# Mutating a minibinder against bacterial glutaredoxin

Our target is a bacterial glutaredoxin: MSNVVLYTKAYCPFCQRALALLDSKGVDYTNIDIGVHPERRDEMIDKANGGYTVPQIFINDEHIGGCDDMMAIEAQGLLDAKLNA

We start from this minibinder: SAEAEAQRLLREMDALARRLERARDAGELDRLERELEAAFERWLEAMKEAGIVTSEEQVREAERDFREHLEYLKARARLHQEGDEAERERRRQ

Predicted complex (target, then binder):
Amino acid sequence: MSNVVLYTKAYCPFCQRALALLDSKGVDYTNIDIGVHPERRDEMIDKANGGYTVPQIFINDEHIGGCDDMMAIEAQGLLDAKLNA
Amino acid sequence: SAEAEAQRLLREMDALARRLERARDAGELDRLERELEAAFERWLEAMKEAGIVTSEEQVREAERDFREHLEYLKARARLHQEGDEAERERRRQ
């Protein structure tokens, strides 16, 4: 069972795009809203090795990156394998 | 519907952002930036029409986050262009 975690903000279009893709695949993810929980921002940056933009996406503790990175993996046909590992 | 339009605009914005990051020169960068800003404005209007965004605070938060992401993309695009300029300089020698 995959562990998918995203750090997001509520009215971020790139966050919504990333969530929409995962929803279309039926993924059960954890969505950490750093607008609601600003104390979680520093942990996002630390886990993302300095990445400060939202979203930041982790699959089984692997840092995938942001929306553009996940979409690139999907375009390569590799995302489903990561989600089902 | 307003929700369907918002979803279409999210896909458009994603495509524009990827093109912007790979912009070959300042002219293309400027054009793609304007297209992405226009798509964001339309997305925000669709979100308001759908009743999902309802306050000035929510609008300002969305605009702030978009602007931050846009500057990140532009920084990535400038690094790409600098690499291309270095390659052209090497080819002249």
């Amino acid at each position: 069972m995959s562990n998918v975690v995203l750090y997001t903000k509520a009215y971020c279009p790139f966050c919504q795009r990333a969530l929409a893709l995962l929803d279309s695949k039926g993924v059960d993810y954890t969505n950490i809203d750093i607008g609601v929980h600003p104390e979680r921002r520093d942990e996002m940056i630390d886990k993302a090795n300095g990445g400060y933009t939202v979203p930041q996406i982790f699959i089984n503790d692997e840092h995938i990156g942001g929306c553009d990175d996940m979409m690139a993996i999907e375009a390569q046909g590799l995302l489903d394998a990561k989600l089902n590992a | 519907s307003a929700e369907a339009e918002a979803q279409r605009l999210l896909r458009e914005m994603d495509a524009l952002a990827r093109r912007l990051e790979r912009a070959r020169d300042a002219g293309e960068l400027d054009r793609l930036e304007r297209e992405l800003e226009a798509a964001f404005e339309r997305w925000l209007e669709a979100m308001k029409e759908a009743g999902i965004v309802t306050s000035e605070e929510q609008v300002r938060e969305a605009e702030r986050d978009f602007r931050e992401h846009l500057e990140y993309l532009k920084a990535r695009a400038r690094l790409h262009q600098e690499g291309d300029e270095a390659e052209r300089e090497r080819r002249r020698q």

Nobody has measured binding here; every structure and every effect comes from a computational prediction.

## Helix 3 and the target's Y52

Let's begin with E68K. The binder's E68, on helix 3, rests against Y52 in a target loop. Should we make this mutation, recognition of the target is predicted to deteriorate. The mutant has no reliable placement, so we can only guess at the cause, perhaps repulsion from the target's K9. The starting design remains our template, the best design so far, on which each mutant is built.

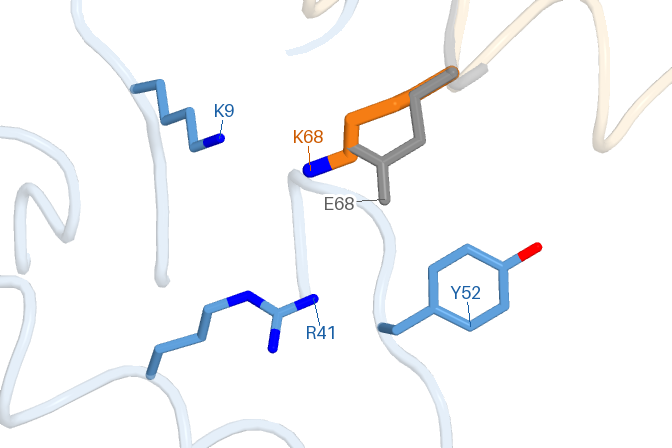
E68K overlaid on the template's pose, with the old side chain gray, the new one orange and target residues K9, R41 and Y52 blue. These views use one predicted model apiece and draw its polar contacts as dashes; a bond that most other predictions lack is treated as absent in the text.

Farther along helix 3 we try R88E, where the arginine has no lasting contact with the target. When we assess it, the modelled binder performs like the template. The glutamate finds no partner either. A salt bridge does appear elsewhere, between binder D14 and target R17, but with no clear benefit, and we keep R88.

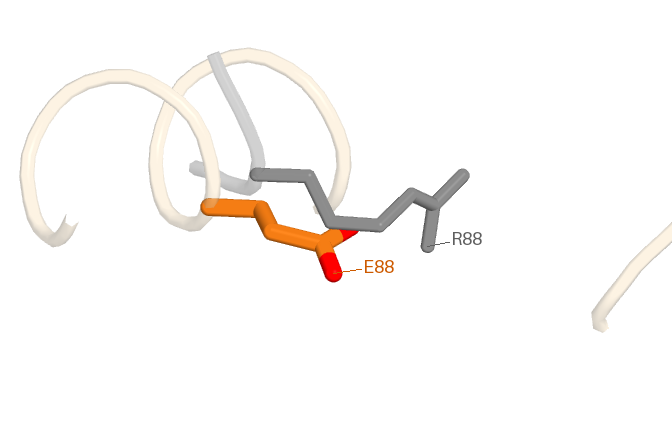
R88E, with the template overlaid on the mutant's pose and no target residue near enough to draw.

## Helix 1 and position 72

Now take two mutations together on helix 1, L10I and M13L. L10 lies against the target's P13, Q16 and R17, and M13 against its P13. With this pair, the binder is predicted to grip the target better. I10 keeps the same partners, while L13 reaches the target's F14 as well as P13. Fuller cover of that nonpolar patch may be the reason, though we can't divide the credit. Both mutations enter the template.

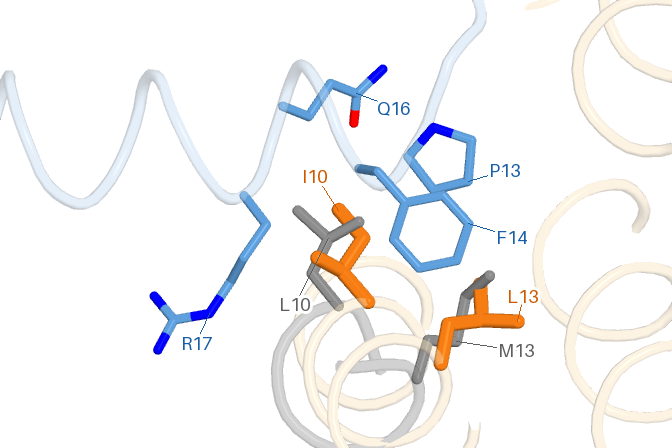
L10I and M13L beside target residues P13, F14, Q16 and R17.

Back on helix 3, the binder's Y72 leans on the target's T53, and we swap it for serine. For Y72S, computed binding deteriorates versus the template. The serine only grazes the target's Y52 and T53, and a new salt bridge from binder E68 to target K9 doesn't make up the difference. Serine is probably too short to be useful here, so we leave it behind.

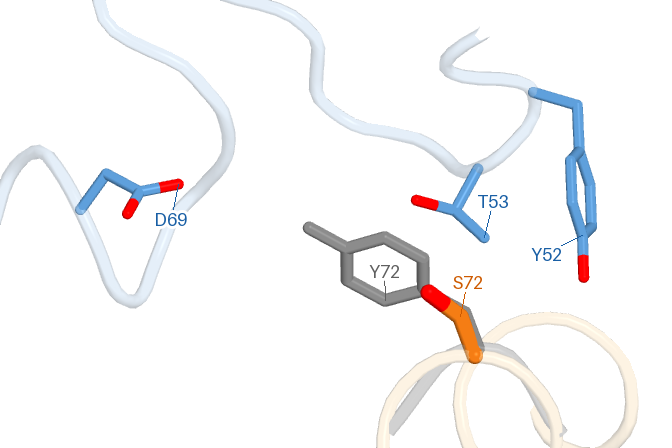
Y72S with the target's Y52, T53 and D69.

What about Y72K, which trades that same ring on the target's T53 for a long, positive side chain? Should we make it, predicted recognition improves greatly. K72 lies against the target's D68 and forms salt bridges with both D68 and D69. The pose shifts, too: binder M47 and E61 now meet target Y11, while Q58 loses its hydrogen bond to that ring, and helix 1 gives up some contact with target F14 and R17. The likely gain is a positive charge that can reach an acidic patch. This becomes our template.

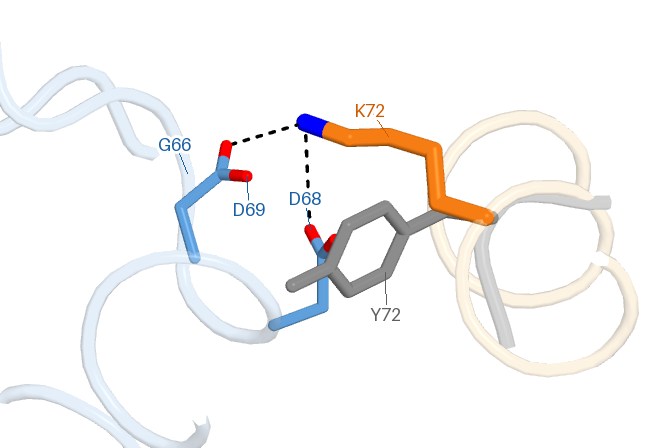
Y72K near target G66, D68 and D69, with the earlier binder overlaid on the mutant's pose.

Next is D14E, on helix 1. The aspartate touches the target's R17 and makes a salt bridge with it. On assessment, the mutant is predicted to underperform the template by a wide margin. E14 still touches R17, but the bridge is gone, as is a hydrogen bond from binder H69 to the backbone of target D68. Notice that the charge hasn't changed; one extra methylene seems enough to spoil the geometry. D14 stays.

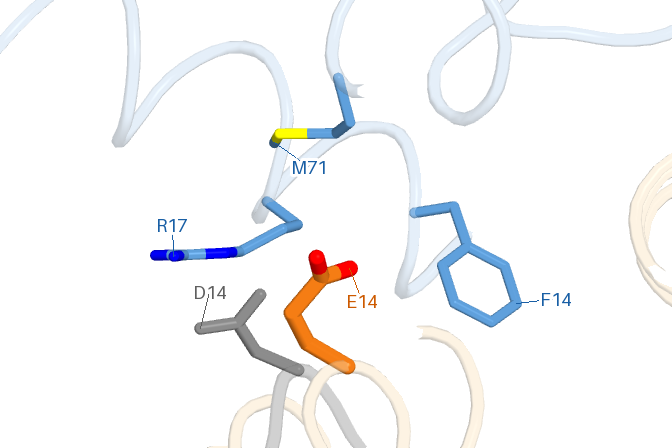
D14E alongside the target's F14, R17 and M71.

## Facing the target's K9

Here we put two lysines on helix 3, E61K and R64K. E61 makes a salt bridge with the target's K9, and both touches and hydrogen-bonds to its Y11. R64 rests on the target's Y52, close to the like charge of K9. With these mutations, the expected grip is far worse. No trustworthy pose emerges. Reversing the charge at 61 could turn attraction to K9 into repulsion, but the two changes aren't separated, and we take neither.

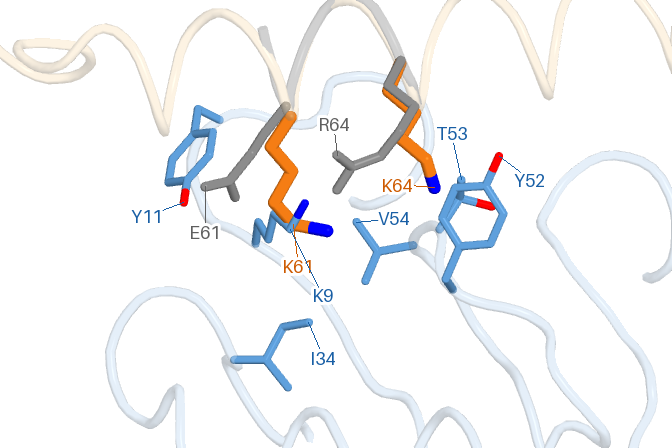
E61K and R64K overlaid on the template's pose, near target residues including K9, Y11 and Y52.

Our next mutant combines I10L with R64E. I10 now touches just the target's Q16, and R64 still sits by its Y52 and K9. For this pair, modelled binding improves over the template. The restored leucine reaches the target's P13 as well as Q16, while E64 only brushes its Y52 and T53. Removing a positive charge near K9 may help, and so may the leucine's packing. We carry both forward.

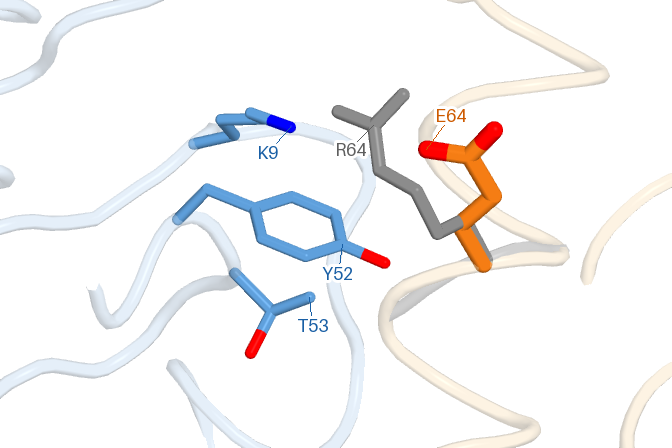
R64E with target residues K9, Y52 and T53.

## Around the target's Y11, P13 and F14

Now consider W43F with H69L. W43, on helix 2, covers the target's Y11, C12 and P13. H69, on helix 3, touches the target's F14, C67 and D68, and hydrogen-bonds to the backbone of D68. Should both be made, recognition is expected to deteriorate sharply. The binder can't be placed with any certainty. A smaller ring at 43 and the loss of a polar group at 69 are both plausible causes, and the template stands.

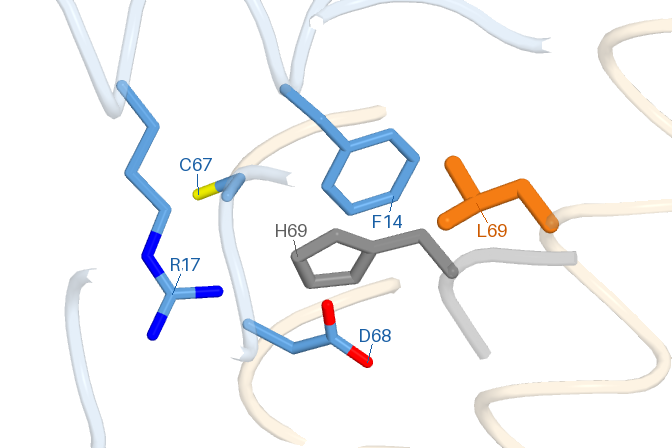
H69L among the target's F14, R17, C67 and D68.

Let's pair A17W with H69V. The binder's A17, on helix 1, scarcely reaches the target's F14 and R17, and H69 has the contacts we just met. Assessed by prediction, this mutant performs like the template. W17 spreads across the target's F14, R17, C67, D68 and M71, whereas V69 keeps only F14. A gain at one position may be offsetting a loss at the other. Neither is adopted.

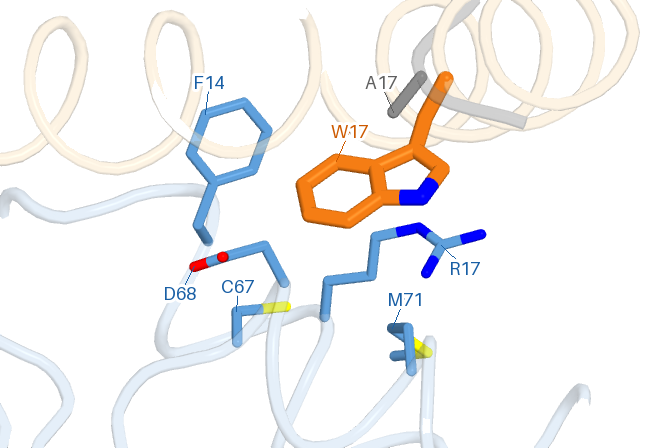
A17W with target residues F14, R17, C67, D68 and M71.

W43S changes only the tryptophan lying over the target's Y11, C12 and P13. With serine there, the modelled binder grips far worse. S43 holds no stable contact. Binder I52 picks up target Y11, but E61 stops packing against that ring, and K72 loses its bridge to target D68. We can infer that the broad indole both covers this surface and steadies the contacts around it, and we keep it.

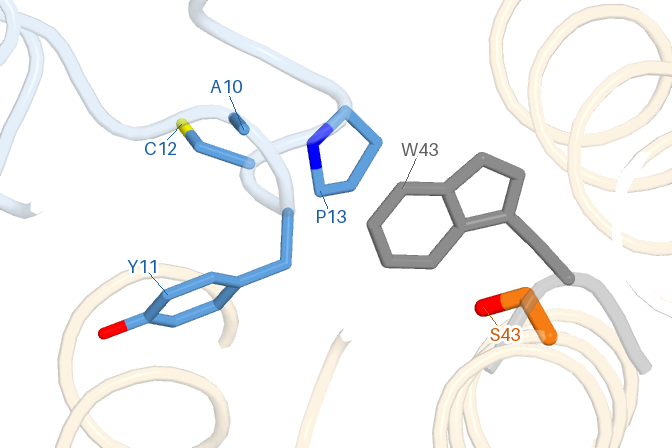
W43S beside the target's A10, Y11, C12 and P13.

On helix 3, the binder's F66 sits against the target's F14, and we replace it with valine. For F66V, predicted binding falls far below the template's. V66 touches both P13 and F14 on the target, and elsewhere binder E61 loses a salt bridge to target R41. Those contacts don't readily explain so large a drop. Perhaps a small, branched side chain can't fill the space as a ring does. F66 remains.

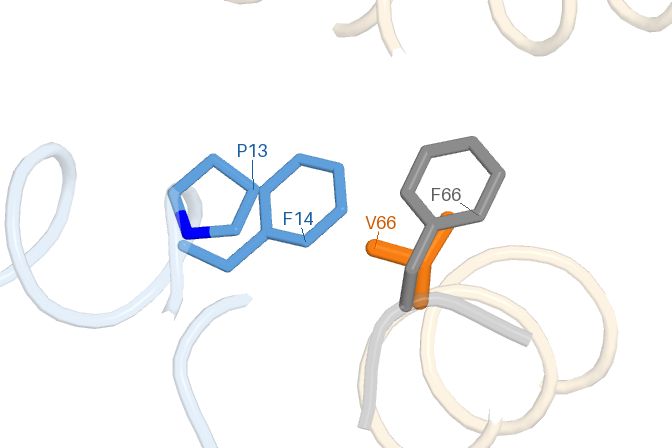
F66V next to target P13 and F14.

Then come I52L, in a binder loop, and Q58W, on helix 3. I52 just skims the target's A10, and Q58 lies against its Y11. Should we make both, computed recognition deteriorates greatly. The binder adopts a different pose, in which L52 has no regular partner and W58 meets the target's A10 and G35. The tryptophan may be too bulky for the old arrangement, though the loop mutation could contribute. We drop both.

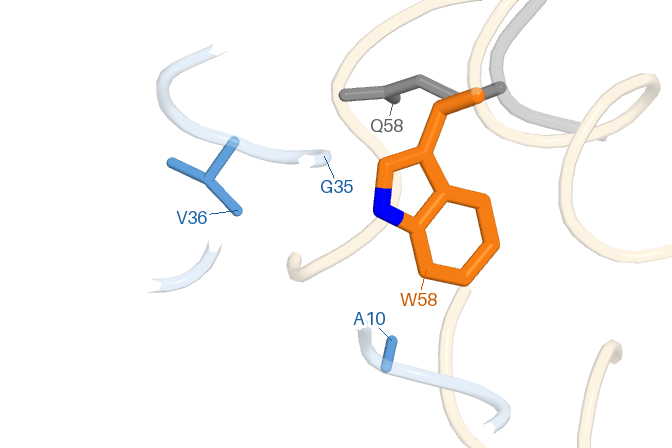
Q58W near target A10, G35 and V36, with the template overlaid on the mutant's pose.

## The target's stretch from G66 to D69

We return to position 69 with H69E. Recall that the histidine touches the target's F14, C67 and D68, with a hydrogen bond to the D68 backbone. When assessed, this binder is predicted to outperform the template. E69 nestles against the target's F14, P55, G66 and C67, and hydrogen-bonds to the backbone of both C67 and D68. Backbone NH groups at the start of a helix are natural partners for a carboxylate, which probably explains why an acid suits this spot.

Elsewhere, binder L73 gains contact with target F14 and D68. There are apparent costs as well: binder E21 comes near the like charge of D68, and the bridges from K72 to target D68 and from E61 to target R41 disappear. H69E joins the template.

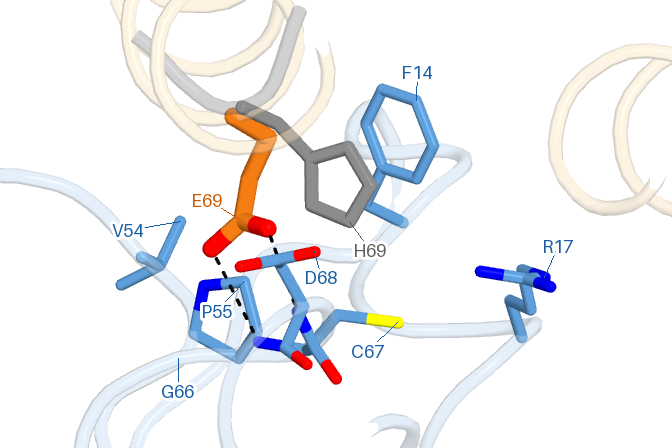
H69E among target residues including F14, P55, G66, C67 and D68.

K72Y now puts the original tyrosine back. The lysine currently touches the target's D68 and forms a salt bridge with its D69. With this reversal, the predicted grip is far worse, and there is no dependable pose to inspect. Taken with the earlier serine and lysine mutants, this suggests that position 72 needs positive charge as well as reach. We stay with lysine.

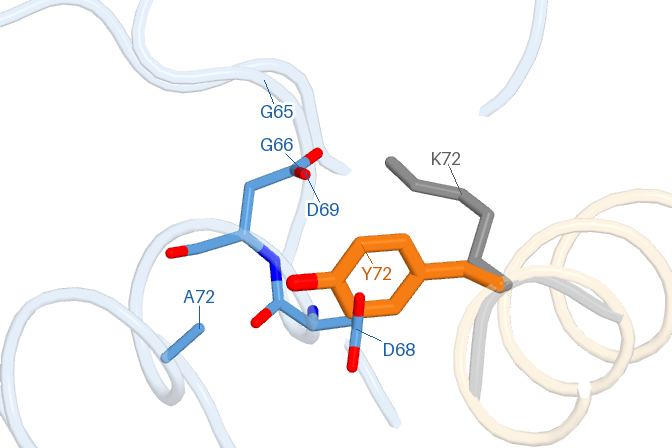
K72Y overlaid on the template's pose, by the target's G65, G66, D68, D69 and A72.

Next we put methionine in place of E69, the glutamate bonded to the backbone of target C67 and D68. For E69M, modelled binding deteriorates versus the template. M69 fits against the target's F14, G66, C67 and D68, but makes neither hydrogen bond. Other contacts rearrange: binder K72 regains its bridge to target D68, for instance, while E64 loses a hydrogen bond to target Y52. Packing alone apparently can't replace those backbone bonds, so E69 stays.

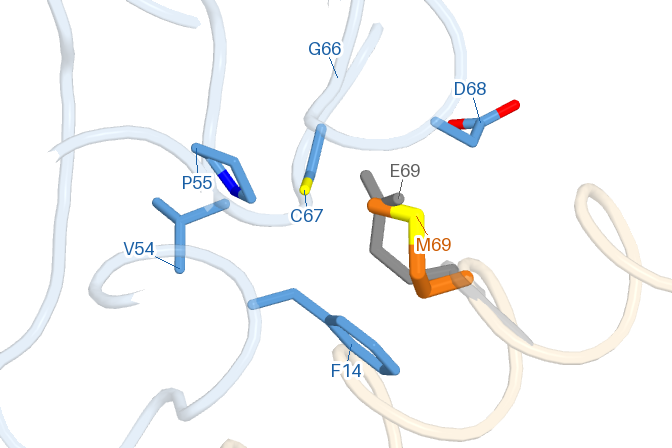
E69M with the target's F14, V54, P55, G66, C67 and D68.

## Position 66 and its neighbours on helix 3

Take F66D together with E68R. The binder's F66 contacts target F14, and its E68 contacts target T53. Should these be made, recognition is predicted to deteriorate severely. R68 still touches T53, but D66 hardly reaches the target's P13 and F14, and binder D14, E61 and L73 each lose some packing. A charge facing a nonpolar patch is a reasonable suspect, although the earlier lysine at 68 also fares poorly. Neither goes forward.

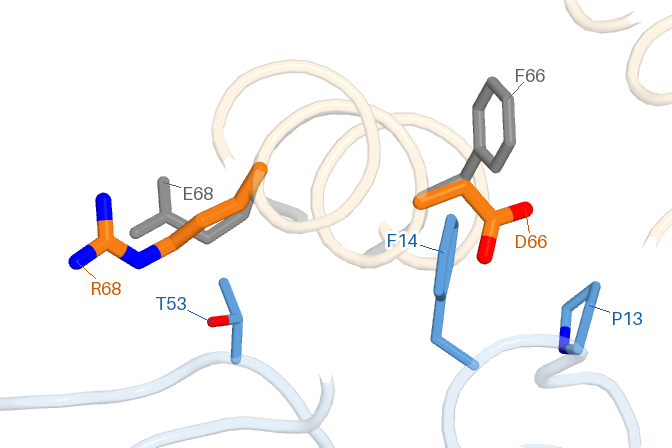
F66D and E68R with target P13, F14 and T53.

Now try E61V with F66W. E61 has its salt bridge to target K9 and its hydrogen bond and packing with Y11, while F66 meets target F14. On assessment, the modelled binder performs like the template. V61 touches K9 and Y11 without the polar bonds, W66 covers the target's P13 and F14, and binder R76 loses a bridge to target D69. Both mutations may be tolerated, or their effects may cancel. The template is unchanged.

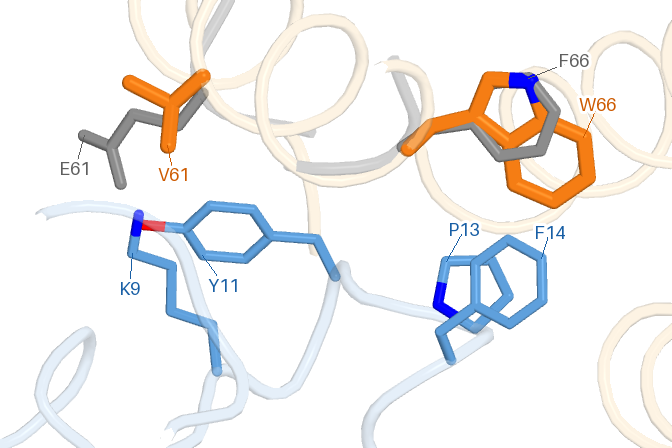
E61V and F66W beside the target's K9, Y11, P13 and F14.

## The whole interface

Our best design is the template established by H69E. It carries M13L, R64E, H69E and Y72K, with position 10 back at leucine. It is predicted to bind far better than the starting design, and its interface is modelled with confidence.

Here is its sequence: SAEAEAQRLLRELDALARRLERARDAGELDRLERELEAAFERWLEAMKEAGIVTSEEQVREAEEDFREELEKLKARARLHQEGDEAERERRRQ

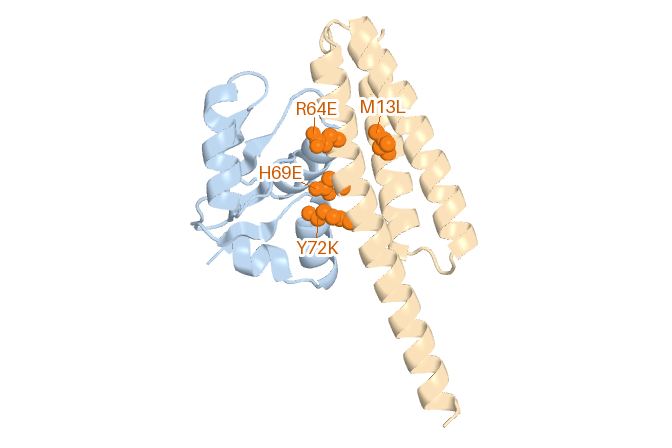
The final complex, with the target pale blue, the binder pale orange and the side chains that differ from the start as orange spheres.

So what does this target want? The predictions favor large aromatic side chains over its Y11, P13 and F14: tryptophan at binder position 43 and phenylalanine at 66, where tryptophan may also serve. Leucines at 10, 13 and 73, along with F40, complete that nonpolar cover.

Around it, they favor carefully placed charges. Lysine at 72, accompanied by R76, faces the target's acidic D68 and D69. Glutamate at 69 takes hydrogen bonds from the backbone of target C67 and D68, and aspartate at 14 pairs with target R17. Near the target's K9, the best design presents the acidic E61, E64 and D65, though valine at 61 passes when paired with W66.

The predictions argue against small residues at 43 or 66, a longer acid at 14, methionine at 69, and serine or tyrosine at 72. They also discourage positive charge at 68 and, less certainly because the mutations come in pairs, lysine at 61 and a bulky ring at 58.